Mutating a Nanobody Against a Bacterial dUTPase

The target was a bacterial deoxyuridine 5'-triphosphate nucleotidohydrolase (dUTPase).

Target sequence: MEQKQVKLMDIALARSGDKGNGSNVGVIARSPEIYAFLDKELTAARVADHFSEIALGGVTRYDLPNLNAFNFLLEESLGGGGTETLITDAQGKVHGLALLHMEVNIDESLLSTIKHD

Starting nanobody, numbered sequentially like the target: QVQLVESGGGLVQAGGSLRLSCAASGLDLDFSLLGWFRQAPGKEREFVAAIIGAGFTDYADSVKGRFTISRDNSKNTQYLQMNSLKPEDTAVYYCAAAEFFTGVDPSGFDYWGQGTQVTVSS

This is the structural model for those sequences.
């Protein structure tokens, strides 16, 4: 089947926000088949590579396979204080939105698994 | 501020049914991981059920086929339907939620209700 380039938000439900000293992006695959694809493709290392300038503390991926979901923790800051905290919060939301717009190449046949209804 | 309030606990005979409710406020249920936990006297709090996203669910093996988690986003409420209850289901049941979920163990949940007692008599 032909590969198609899509955004992460096209094949998953996603939300970003701040928690502590970093950004969180929850990702819920739109089908179990898409979850299996993302399990292989959307690794912590790939996410870290995409955001190497901003995820200074690294990226951790938490897996919830029975729920077809991940959460990515992007650890951004090594600094402290009020100014750093404010910058981290604003940058965290932007970085989370950037993750939602990350592009992946997916087998077109997997897209049909989310055309329900 | 997130608040979770359980209701529906009580005393029931073995083989009976109960439905627990958990009213949530301050939380986006469409994206939150929602769950139920229970704690019997002298035991650690244990996972019972979870629901996320478009309705994907997970259950502890001990309750599969007997319990059903569900939610009604228009009422900001999640439910645990408990059927075929056994005395070993006796516990305080807790509603829980996570906005930035990391797993289904208790440490992965950010918000907790006060608990509601379920007692199953033999």

All structures and effects on binding described here came from computation, and none was measured.

In round 1, the nanobody mutation F31T was predicted to diminish binding. F31, in CDR1, had lain against target residues L13, A14, R15, G26 and I28. Threonine added a hydrogen bond to R15 but otherwise reached only L13, which suggested that the polar contact could not make up for the ring's broad coverage. The starting design remained the running best.

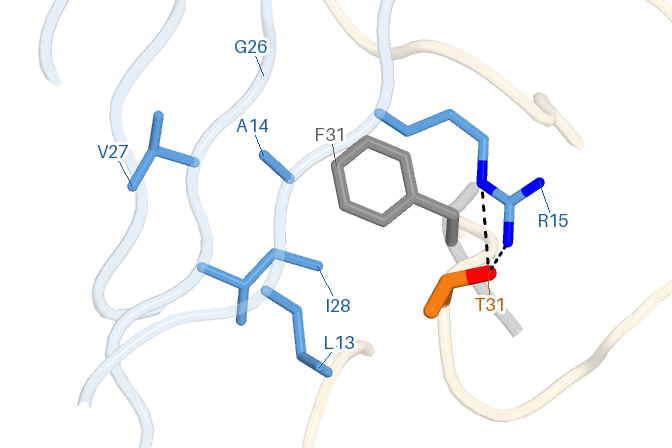
F31T, with the old side chain in gray, the new one in orange, and target residues including L13, R15 and I28 in blue. Each close-up shows one of several predicted models, with close polar atoms joined by dashes; a bond that most other predictions lack is treated as absent in the text.

Round 2 paired A50F/T57V in CDR2, and predicted affinity decreased sharply. Both original residues had grazed target L67, with T57 also near N66. The variant had no reliable docked position. Phenylalanine may have crowded the interface, but the two effects could not be separated, and both mutations were dropped.

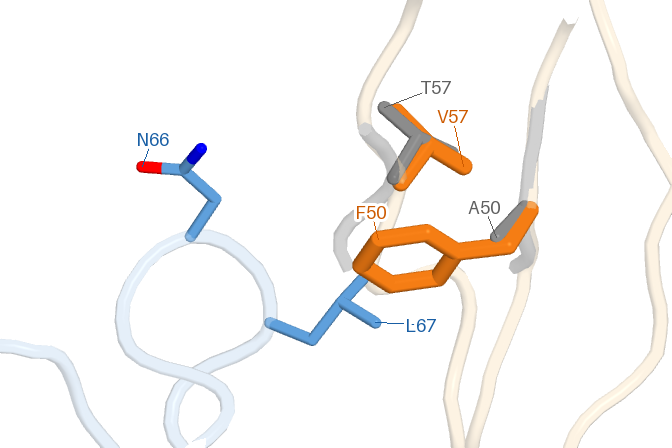
A50F/T57V laid onto the earlier design's pose, beside target N66 and L67.

With I52L in round 3, the modelled interaction stayed about the same. Either isomer at this CDR2 position rested on target I28 and L67, so this hydrophobic patch seemed tolerant of a change in branching. The running best kept isoleucine.

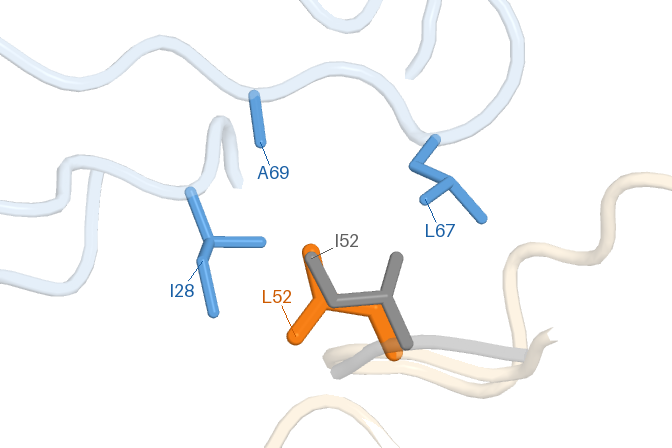
I52L with target I28, L67 and A69.

Round 4 tried F56G, which weakened the modelled interaction. The CDR2 phenylalanine had covered target I28, L67 and N68, whereas glycine only brushed N66, L67 and N68. Removing the ring probably uncovered nonpolar surface and may also have loosened the loop. F56 was retained.

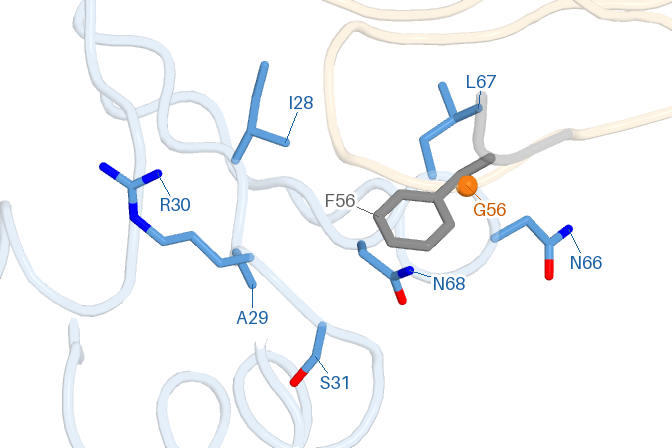
F56G with target residues including I28, L67 and N68.

F31L/G103F, in round 5, was predicted to diminish binding greatly. Nanobody G103, in CDR3, had sat at the edge of target L64, and the variant yielded no dependable complex. A ring in place of glycine could have clashed or distorted the loop, although F31 had been replaced too. Neither mutation was kept.

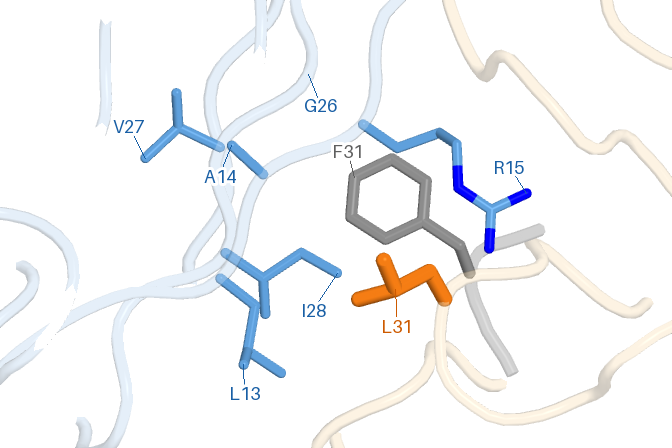
The F31L site with target residues including L13, R15 and I28.

Round 6 combined F31L/T102M, and predicted affinity decreased. Leucine kept target L13 and R15 but lost A14, G26 and I28, much as threonine had. In CDR3, residue 102 exchanged target Y62 for K19, and the salt bridge from nanobody D28 to target R15 disappeared. Neither mutation could be blamed alone, and both were discarded. Because this variant still docked with leucine at 31, G103F seemed the likelier cause of the previous collapse.

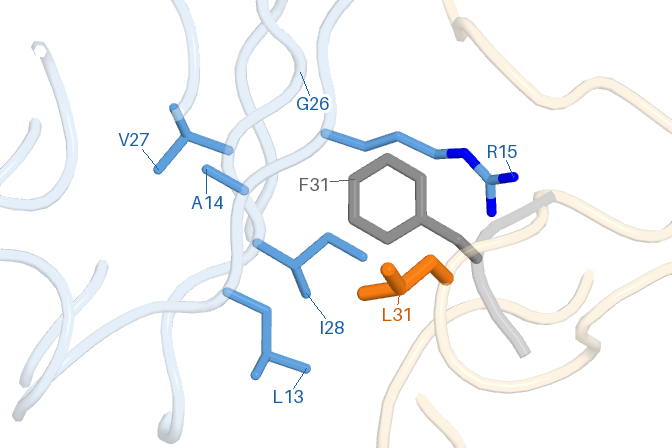
F31L beside target L13, A14, R15, G26 and I28.

In round 7, F100I was predicted to boost binding. The CDR3 phenylalanine had touched target G17, K19 and N24. Isoleucine lay along R15, S16, G17 and K19, and its backbone formed a hydrogen bond to K19. The smaller, branched side chain may have fitted this strand more closely. The hydrogen bond alone was an unlikely explanation, since it had also appeared in rounds 1 and 6. The F100I design became the running best.

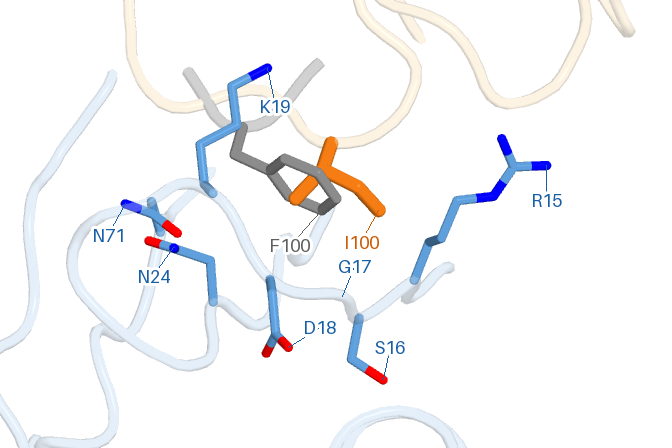
F100I with target residues including R15, S16, G17, K19 and N24.

Round 8 introduced F101Q/G108Q into CDR3, and the modelled interaction became much weaker. F101 had packed against target G26, I28, L64 and A69, while the backbone of G108 had hydrogen-bonded to target K19. No credible binding arrangement remained. A polar amide would be a poor match for that hydrophobic patch, but the loss of glycine could also have contributed. The pair was rejected.

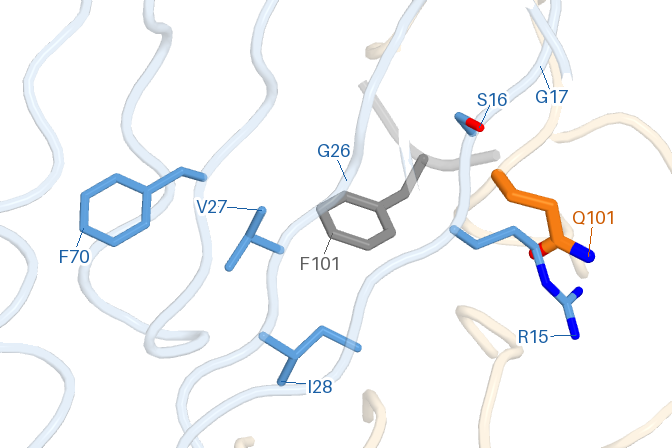
F101Q laid onto the earlier design's pose, near target G26, V27, I28 and F70.

Round 9 repeated I52L, now alongside F100I, and predicted affinity was essentially unchanged. Leucine again preserved the contacts with target I28 and L67, and the running best stayed as it was.

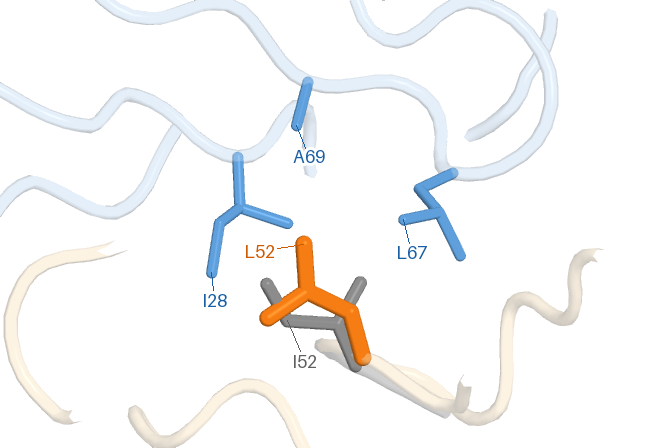
I52L beside target I28, L67 and A69.

The modelled interaction grew stronger with L33M/A54F in round 10. In CDR1, methionine settled against target L67, which leucine had scarcely reached. In CDR2, where alanine had only skimmed target R30, phenylalanine spread over L13, I28, A29 and R30. Both changes plausibly buried more nonpolar surface, so neither could take sole credit. Both entered the running best.

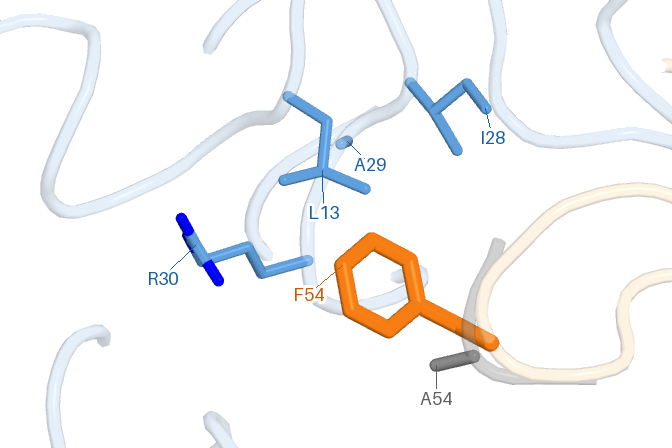
A54F with target L13, I28, A29 and R30.

In round 11, F101S caused a steep decrease in predicted affinity. The ring had covered target G26, I28, L64 and A69, with its backbone hydrogen-bonded to N71, and with serine the nanobody could not be placed with confidence. This single mutation pointed to F101 as a hydrophobic anchor, consistent with round 8. Phenylalanine stayed.

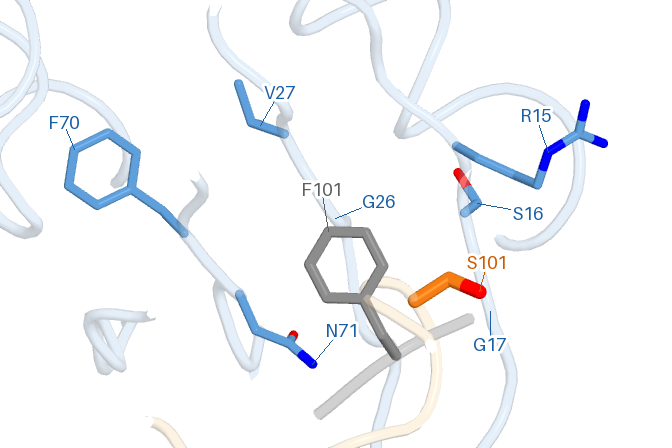
F101S with target residues including G26, V27, F70 and N71.

Round 12 tested F54A/G108S, which was predicted to diminish binding severely. Alanine made no stable contact where the ring had covered target L13, I28, A29 and R30, and nanobody M33 lost target L67. Serine preserved the backbone hydrogen bond to target K19. The contacts implicated the missing ring, but earlier designs had docked with alanine there, and a cost from serine could not be excluded. Neither change was adopted.

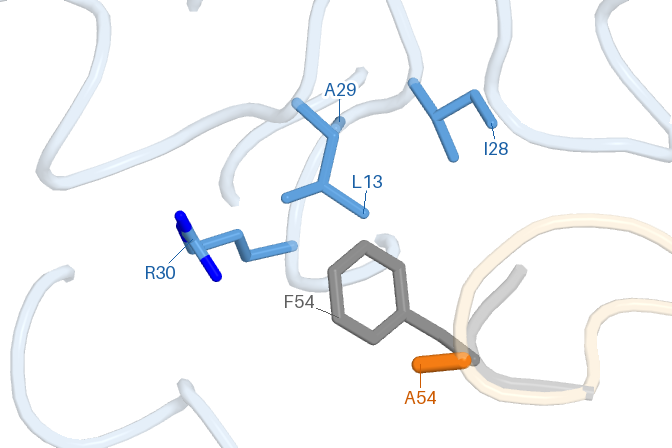
F54A beside target L13, I28, A29 and R30.

Predicted affinity decreased with D110T in round 13. The CDR3 aspartate had formed a salt bridge with target K19, while neutral threonine made no lasting contact. Nanobody M33 also slipped off target L67. The charge pair appeared useful, and D110 was kept.

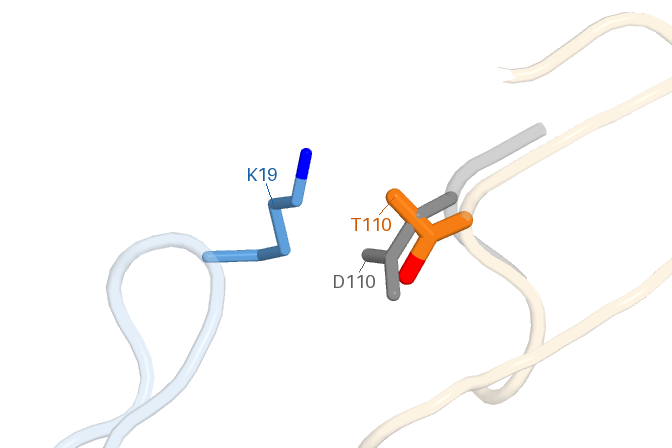
D110T with target K19.

Round 14 brought I100Y, and the modelled interaction became weaker. In the running best, isoleucine touched target R15, S16 and N24. Tyrosine touched S16 and G17 and kept the backbone hydrogen bond to K19. A new salt bridge from nanobody E99 to target R15 and a contact from nanobody M33 to target L64 did not compensate. Having outperformed both aromatic residues, isoleucine appeared the better shape and was retained.

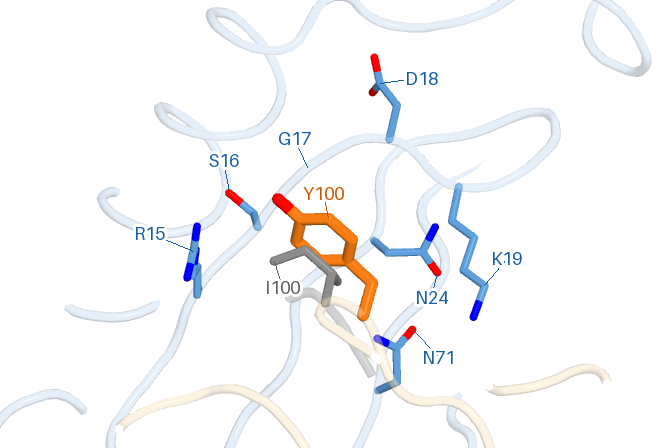
I100Y with target residues including R15, S16, G17, K19 and N24.

In round 15, G53R was predicted to boost binding. The CDR2 glycine had made only marginal contact with target I28. Arginine packed against target L13 and formed a salt bridge with D117, at the C-terminus of the target sequence. Its long hydrocarbon stem and charged tip seemed to suit those respective partners, even though nanobody M33 lost target L67. G53R joined the running best.

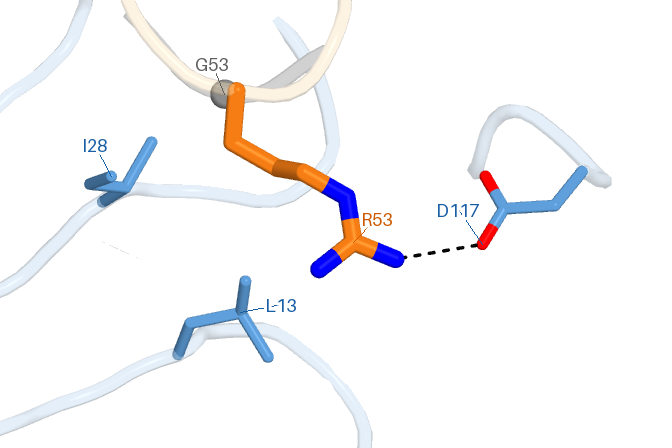
G53R with target L13, I28 and D117.

T102L, in round 16, decreased predicted affinity. Threonine had by now come to rest against target K19 and N71. Leucine touched K19 and N24 instead, and the backbone hydrogen bond from nanobody G108 to target K19 was lost. As may have happened with methionine in round 6, a larger nonpolar residue seemed to disturb this polar edge. T102 was kept.

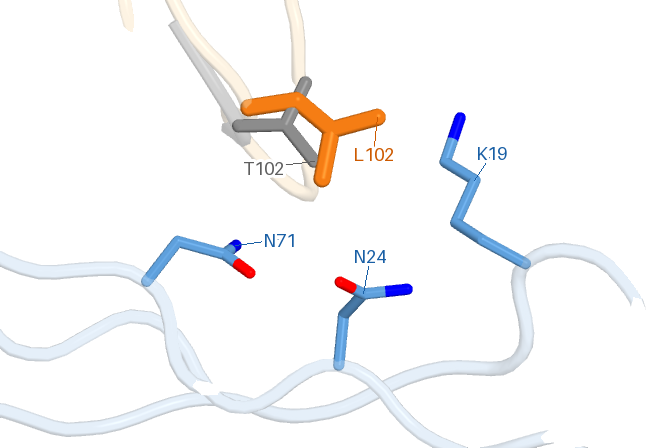
T102L with target K19, N24 and N71.

The best design overall carried L33M/G53R/A54F/F100I. It had a confidently modelled interface and a far higher predicted affinity than the starting nanobody.

Final sequence: QVQLVESGGGLVQAGGSLRLSCAASGLDLDFSMLGWFRQAPGKEREFVAAIIRFGFTDYADSVKGRFTISRDNSKNTQYLQMNSLKPEDTAVYYCAAAEIFTGVDPSGFDYWGQGTQVTVSS

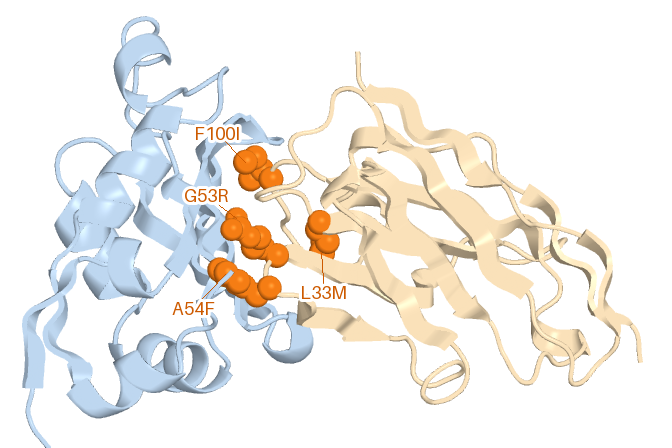
The final complex, with the target in pale blue, the nanobody in pale orange and side chains that differ from the start as orange spheres.

Overall, the predictions favored broad hydrophobic coverage of the target surface around L13, G26, I28, L64, L67 and A69. Phenylalanines at nanobody positions 31, 56 and especially 101 carried this core. F54 extended it, although its effect was never isolated, and its companion M33 did not hold a contact in the final model. Position 52 accepted isoleucine or leucine, position 100 favored isoleucine over aromatic rings, and position 102 did best with its small, polar threonine.

Around that core, the predictions favored complementary charges: nanobody R53 against target D117, and nanobody D110 against target K19, which also bonded to the CDR3 backbone. Nanobody D28 paired with target R15, and nanobody D58 hydrogen-bonded to target N66, though neither was mutated. The changes to avoid were shrinking the core rings or making them polar, and removing the charge at 110. On the less certain evidence of paired mutations, the predictions also argued against adding bulk at nanobody A50, G103 and G108.